# Designing a nanobody against an HPr family phosphocarrier protein

The target, an HPr family phosphocarrier protein from an Oscillospiraceae bacterium: MTIRFASVNDIKEFVSIATVQPFSIRVDDGEHCVNATSFMEMCTLDFRKPLAVDAGSAENEAQLALAAQNYIAS

The starting nanobody, with both chains numbered sequentially: QVQLQESGGGLVQAGGSLRLSCAVSGIIVKLYGMYWYRQAPGKQRELVAIIIGDGEIFYADSAKGRFTISRDNTKNTVYLQMDNLKPEDTAVYYCNAKDMDGHYWGQGTQVTVSS

Co-folded model of the target and the binder:
Amino acid sequence: MTIRFASVNDIKEFVSIATVQPFSIRVDDGEHCVNATSFMEMCTLDFRKPLAVDAGSAENEAQLALAAQNYIAS
Amino acid sequence: QVQLQESGGGLVQAGGSLRLSCAVSGIIVKLYGMYWYRQAPGKQRELVAIIIGDGEIFYADSAKGRFTISRDNTKNTVYLQMDNLKPEDTAVYYCNAKDMDGHYWGQGTQVTVSS
């Protein structure tokens, strides 16, 4: 799935959502792939671009998409 | 035109302190995520500290307890207080501002910590 942020404050909320999930989540901007539970790492991404999310399985992606629906890129 | 200019770097003995400044024009610092990065010779650039619009602060593990980021909104300036400096802190320190509309970098200031 793909996400987008408007500001660093959006990144903070997404990290909070990712931290409570019972599975590993990684986010990739095309150059760096980081742990979604690390705010510092997430802040290093180029969030001018849509970001790719890997939650490990389709079931995990579906669960994350429901929790993070405000950040899903169309 | 956006400009970020770092200052306050220099040569210091281990255990010493330095205060870095980042003077910003063309944007309002409280509206951006404001970052300090550093890059040692032959190493990748690494994030040191962040201060975000609501004033919340985050540090890398290497900086916790020794470095303090702060912001003066009336002077449109960001600071990095570095205490108990170690030779491994030797690097060029960069100020960076990030928002969805733009990412801006300063030119960097050299910090050298001698043993």

Every structure here is a prediction, and every outcome comes from comparing predicted interfaces rather than from measurement.

## The binder's CDR2 and CDR3 loops

What happens with E56I in CDR2 and H103S in CDR3? The E56I/H103S candidate ranks worse than the start. The binder's E56 forms a salt bridge with the target's K12, and H103 rests against the target's D46 and R48. Isoleucine cannot pair charges and serine has little reach, but the new complex is too uncertain to show which matters.

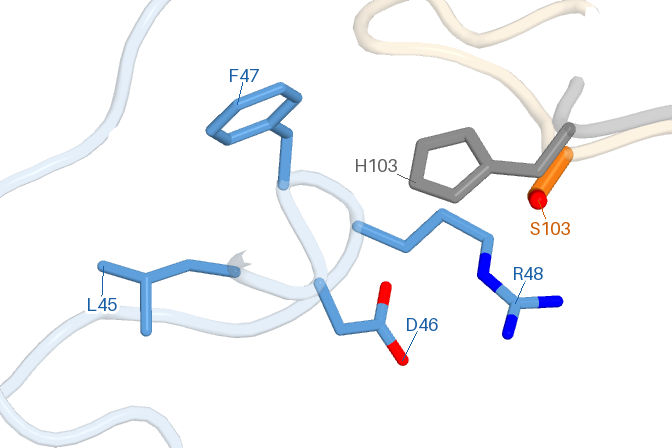
H103S beside the target's L45, D46, F47 and R48, with the old side chain gray, the new one orange and target residues blue. The close-ups each come from a single predicted structure, whose polar contacts are dashed; the text follows the consensus of the predictions, so the two can differ.

How does E56V/Y59F, both in CDR2, compare? Its rank is about unchanged, and the start stays the running best. Valine gives up the charge facing the target's K12, while phenylalanine removes a hydroxyl from a residue that only grazes the target's M40. This candidate has no reliable placement either, so it says little about the salt bridge.

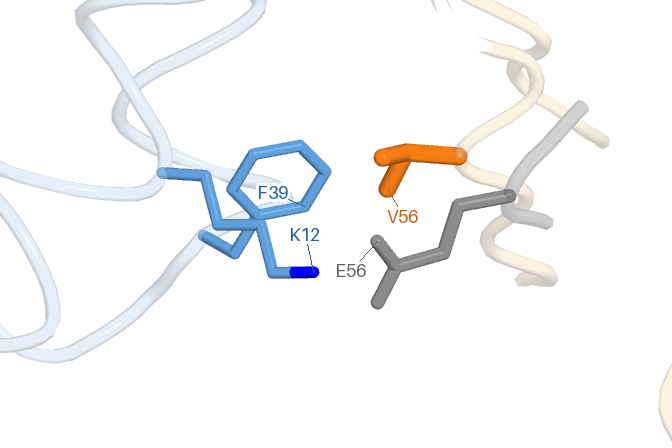
E56V with the target's K12 and F39.

## CDR1, CDR3 and the target's C43 to R48 stretch

What if two glycines gain side chains, through G33M in CDR1 and G102W in CDR3? This candidate ranks far better and becomes the running best. G33 hardly reaches the target's V8, whereas M33 lies against both V8 and F47, plausibly filling a hydrophobic gap. W102 makes no lasting contact, though an indirect contribution remains possible.

Elsewhere, the binder's K98 adds hydrogen bonds to the backbone of the target's T44 and L45, and M100 reaches the target's F5. The binder's I52 eases off the target's V8, and E56 loses its packing against K12 but keeps the salt bridge.

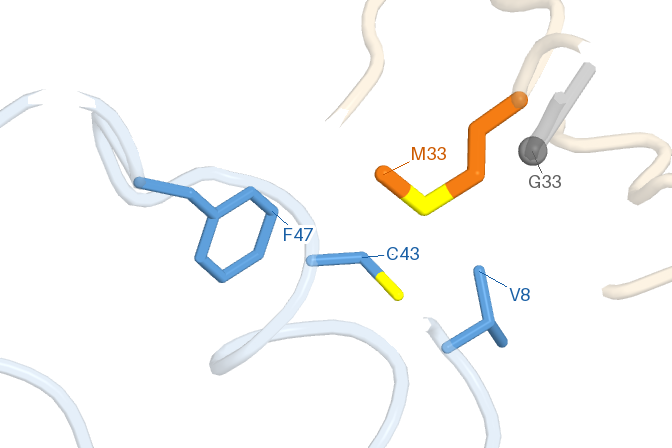
G33M with the target's V8, C43 and F47.

Can methionine serve in both CDR1 and CDR3, as Y35M/K98M? The pair ranks worse. Y35 presses against the target's C43 and hydrogen-bonds to its backbone, while M35 only brushes it. M98 still meets the target's F47 but lacks the amino group that bonds to the backbone of C43, T44 and L45, a likely cost. The binder's M33 also shifts from the target's F47 to C43, and H103 leaves the target's R48.

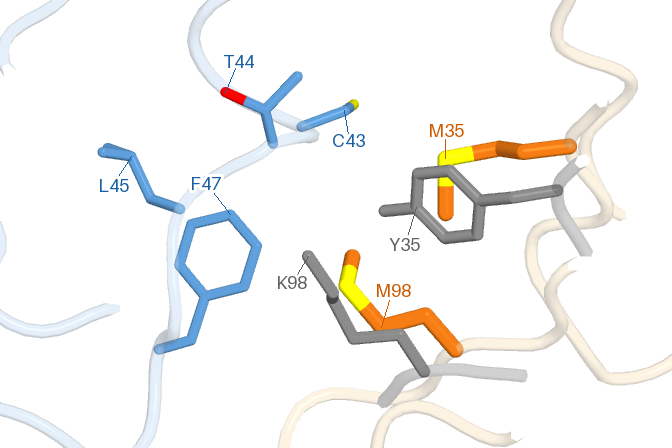
K98M and Y35M with the target's C43, T44, L45 and F47.

What about Y35H/E56S? It ranks worse than the running best. Histidine's smaller ring scarcely reaches the target's C43, and serine drops the salt bridge to the target's K12. Either loss could be responsible.

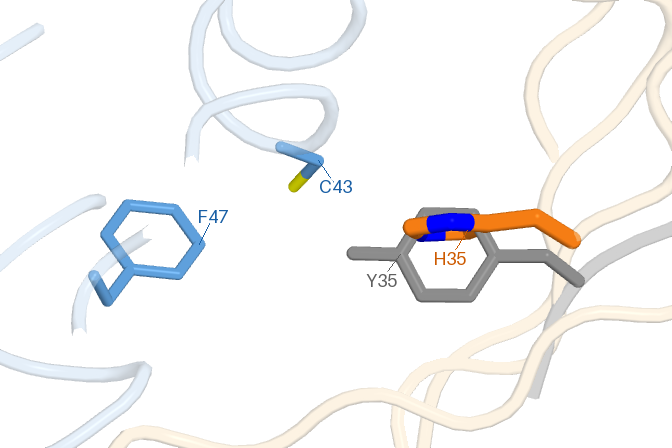
Y35H with the target's C43 and F47.

## Acidic residues and their neighbors in the binder's loops

Does removing two CDR3 charges with D99G/D101S matter? The candidate ranks worse. Before and after, position 99 only skims the target's F47 and position 101 its R48, so the contacts do not explain the result.

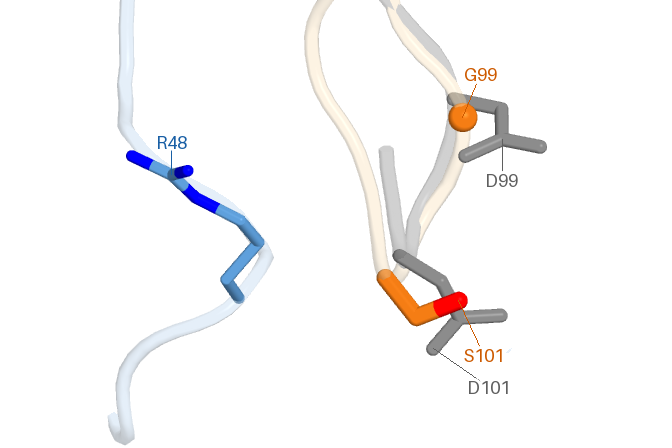
D99G and D101S with the target's R48.

Where does D54S/D99P, spanning CDR2 and CDR3, land? It ranks far worse. S54 cannot keep the salt bridge that D54 makes with the target's K12. P99 loses a faint touch on the target's F47 and may constrain the loop unfavorably. A new contact between the binder's M100 and the target's V8 evidently does not compensate.

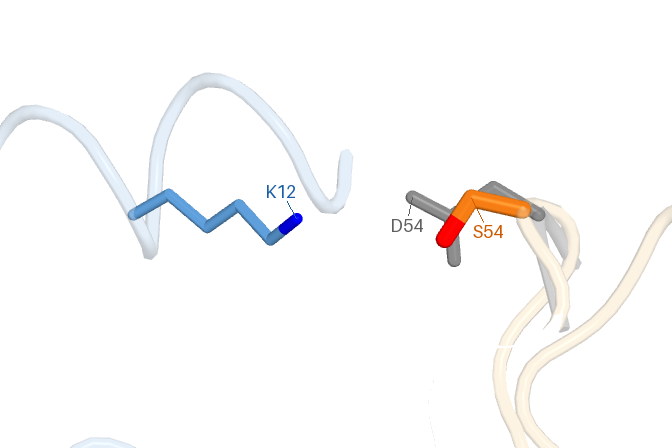
D54S with the target's K12.

How do a shorter acid and a larger ring fare in E56D/Y59W? Together they rank worse. D56 still pairs with the target's K12, and W59 stays as marginal to the target's M40 as tyrosine is. The contacts leave this drop unexplained.

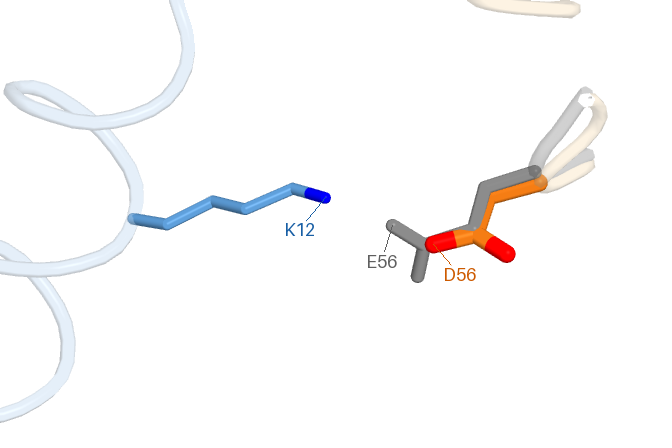
E56D with the target's K12.

What follows from I52Y in CDR2 and M100G in CDR3? A candidate that ranks far worse, with no trustworthy predicted arrangement. The binder's M100 nestles among the target's F5, A6, S7, I11 and F47, and glycine would leave that largely hydrophobic pocket empty. Tyrosine may also be too bulky where I52 lightly touches the target's V8, K12 and F39.

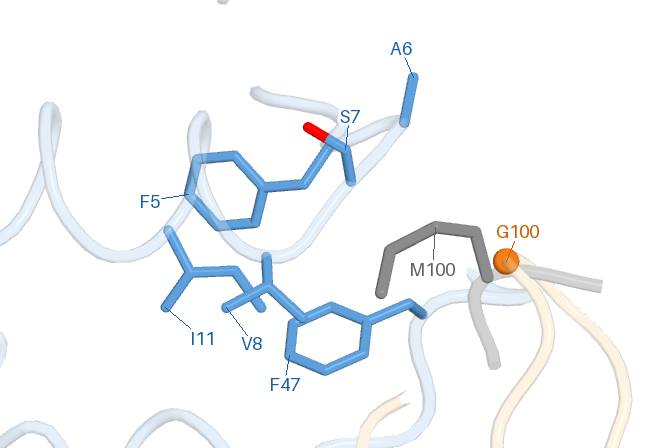
M100G with the target's F5, A6, S7, V8, I11 and F47.

## The target's F39, M40 and R48 surfaces

What do aliphatic side chains do in F58V/H103L, in CDR2 and CDR3? They rank better, and both swaps join the running best. V58 covers the target's F39 and M40 as phenylalanine does, so a ring seems unnecessary there. L103 gives up the target's D46 but stays against R48, whose long carbon stem can suit a nonpolar neighbor. The binder's I52 regains the target's V8 while I50 loses M40, and neither swap can be credited alone.

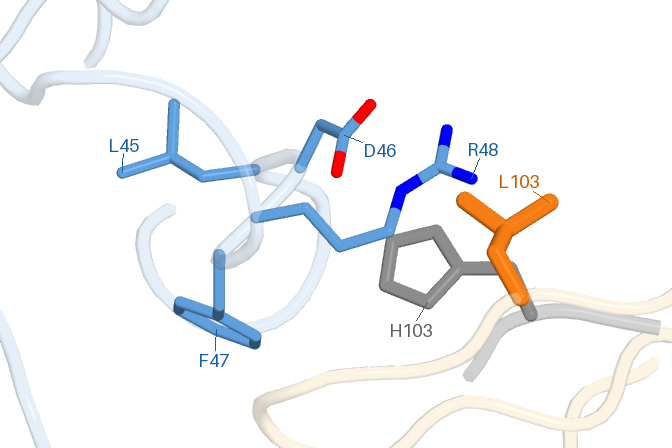
H103L with the target's L45, D46, F47 and R48.

How does Y59W/K98M do on this background? It ranks worse. W59 remains peripheral to the target's M40, and the binder's I52 slips off the target's V8. M98 again keeps the target's F47 but forfeits the backbone hydrogen bonds, suggesting that lysine's tip matters beyond its carbon chain.

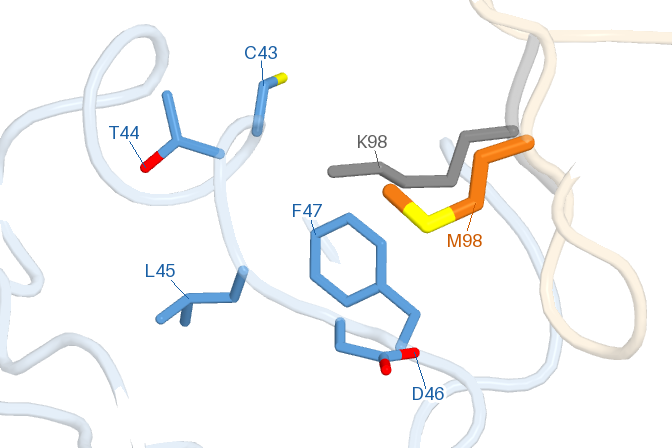
K98M with the target's C43, T44, L45, D46 and F47.

And two tyrosines, V58Y/D99Y? This candidate ranks worse than the running best. Y58 meets the same target residues as valine, F39 and M40, while Y99 merely skirts the target's A6, S7, V8 and F47. The binder's M100 gains a backbone-to-backbone hydrogen bond with the target's R48, but I50 loses the target's C43. The added bulk may disturb the fit.

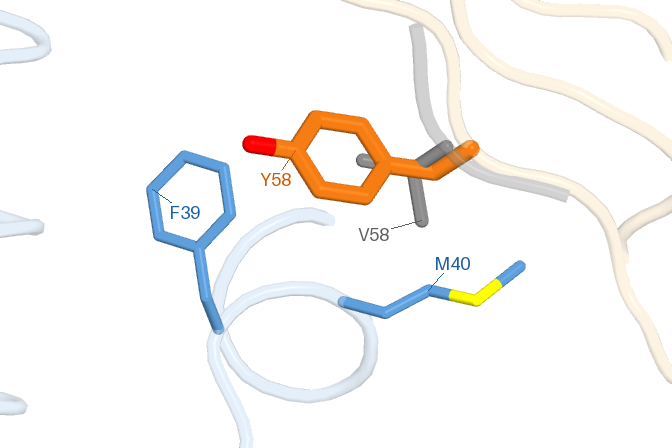
V58Y with the target's F39 and M40.

What comes of I52V/E56R in CDR2? The result ranks far worse. The shorter V52 keeps the target's V8 but loses F39. R56 leans on F39 instead of pairing with the target's K12, and putting a positive charge near that lysine is probably unfavorable.

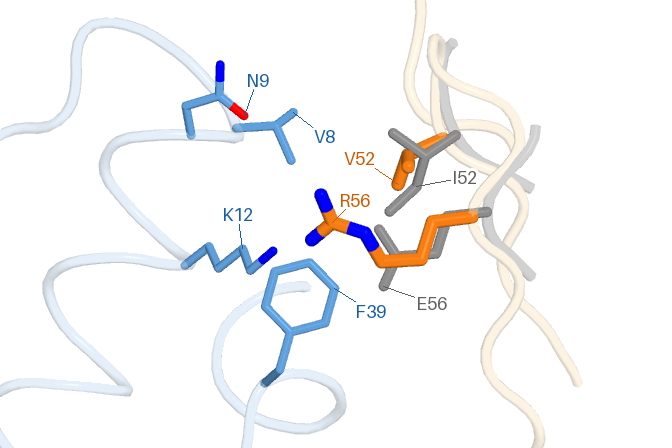
E56R and I52V with the target's V8, N9, K12 and F39.

## The target's F5 to I11 pocket and the surrounding contacts

How does I52L/M100F fare? It ranks better, so both swaps are carried forward. L52 holds the target's F39 and releases V8. F100 touches the same target residues as methionine does in the preceding design: F5, A6, S7, V8, I11 and F47. A rigid, nonpolar ring may fill this pocket more snugly, although leucine could share the credit.

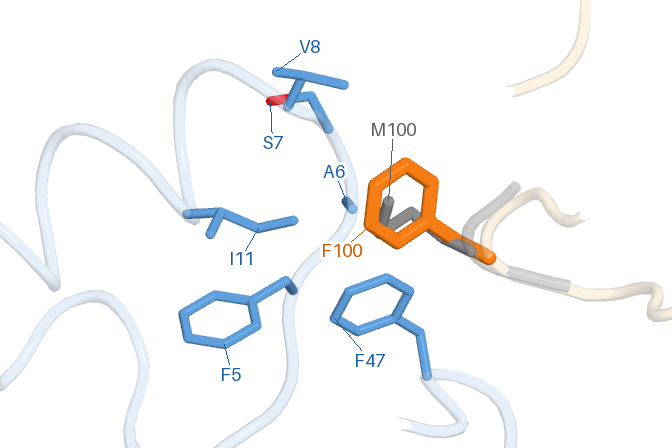
M100F with the target's F5, A6, S7, V8, I11 and F47.

What if those positions change again, to L52A/F100Y? The candidate ranks far worse, and its placement on the target is uncertain. Alanine is probably too short to replace leucine against the target's F39, and tyrosine would bring a hydroxyl into the largely nonpolar pocket that F100 occupies.

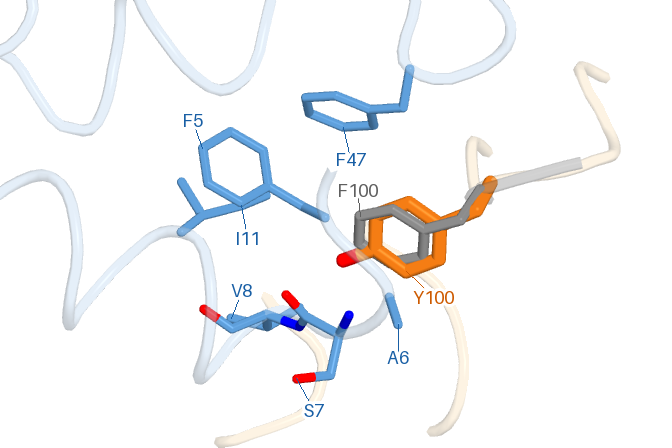
F100Y with the target's F5, A6, S7, V8, I11 and F47.

How does CDR3 respond to K98S/L103D? This pair ranks far worse. D103 stays against the target's R48 and adds a salt bridge, but S98 loses both the backbone bonds to the target's C43, T44 and L45 and the contact with F47. The new charge pair apparently cannot replace lysine's anchoring.

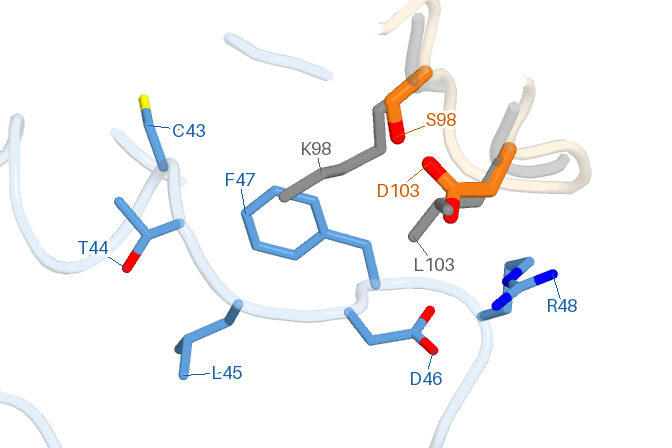
K98S and L103D with the target's C43, T44, L45, D46, F47 and R48.

What about D101S/L103F in the same loop? It ranks worse. S101, like aspartate, only grazes the target's R48, while F103 touches the target's D46 as well as R48. The contacts give no clear cause, though both candidates carrying D101S rank worse.

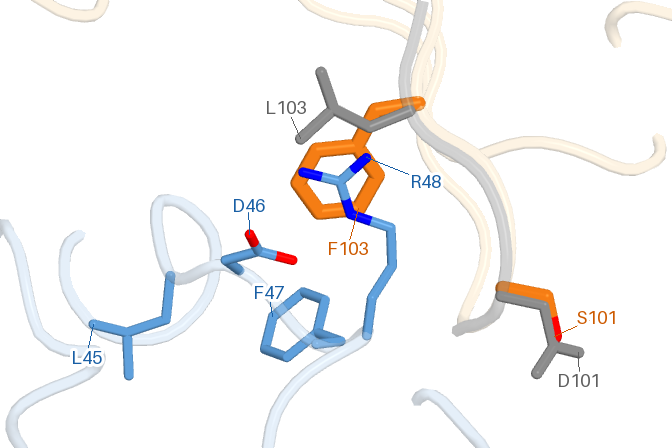
L103F and D101S with the target's L45, D46, F47 and R48.

Where does Y35F/V58L, in CDR1 and CDR2, stand? It ranks better and becomes the running best. F35 gives up the hydrogen bond to the target's C43 but lies against both C43 and T44. Since the methionine and histidine candidates rank worse, the six-membered ring seems more useful than the hydroxyl. L58 keeps the target's F39 and M40 and may cover them more fully than valine.

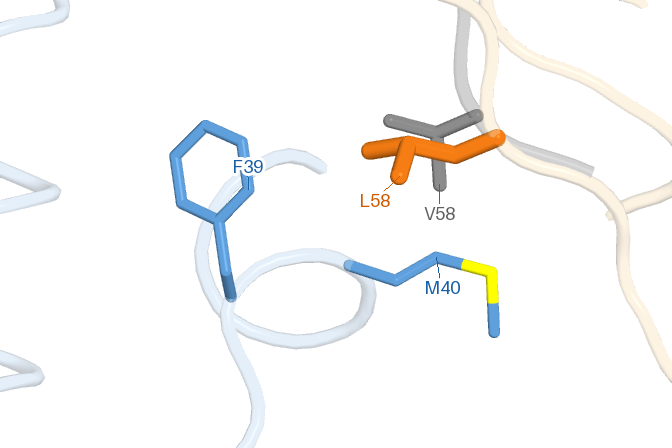
V58L with the target's F39 and M40.

What do larger rings bring in D54Y/F100W? The candidate ranks worse. D54 by now only brushes the target's K12, and Y54 finds no stable partner. W100 keeps phenylalanine's pocket contacts and adds a hydrogen bond to the backbone of the target's A6, yet the binder's M33 loses the target's V8. Tryptophan may be crowding its neighbor.

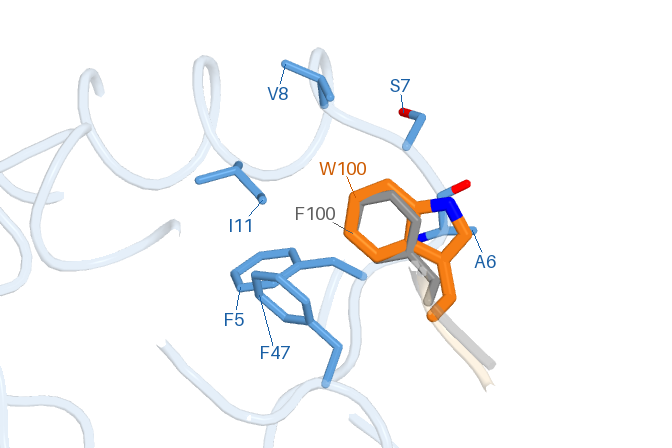
F100W with the target's F5, A6, S7, V8, I11 and F47.

## The interface as a whole

The best design overall carries G33M/Y35F/I52L/F58L/M100F/G102W/H103L. It ranks far better than the start, and its interface is predicted with confidence.

Its sequence: QVQLQESGGGLVQAGGSLRLSCAVSGIIVKLYMMFWYRQAPGKQRELVAIILGDGEILYADSAKGRFTISRDNTKNTVYLQMDNLKPEDTAVYYCNAKDFDWLYWGQGTQVTVSS

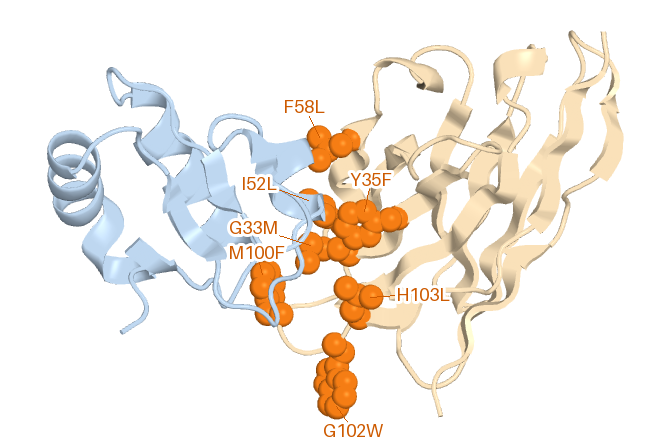
The final complex, with the target pale blue, the binder pale orange and side chains that differ from the start as orange spheres.

The predictions favor close nonpolar coverage of this target, with the caveat that swaps come in pairs and their separate roles are inferred. The binder's F100 fills the pocket formed by the target's F5, A6, S7, V8, I11 and F47, with M33 beside it on V8 and F47. The binder's F35 covers the target's C43 and T44. Leucines at binder positions 47, 52 and 58 cover the target's F39 and M40, and another at 103 lies along R48.

Among polar contacts, the predictions favor keeping the binder's K98, which hydrogen-bonds to the target's backbone at C43, T44 and L45. They more tentatively favor E56 opposite the target's K12, along with the binder's aspartates at 54, 99 and 101. They disfavor candidates that remove K98, put a positive charge at 56, shrink position 52 or give it tyrosine, or place glycine, tyrosine or tryptophan at 100. An extra hydrogen bond or salt bridge does not appear to be worth giving up a well-fitted contact elsewhere.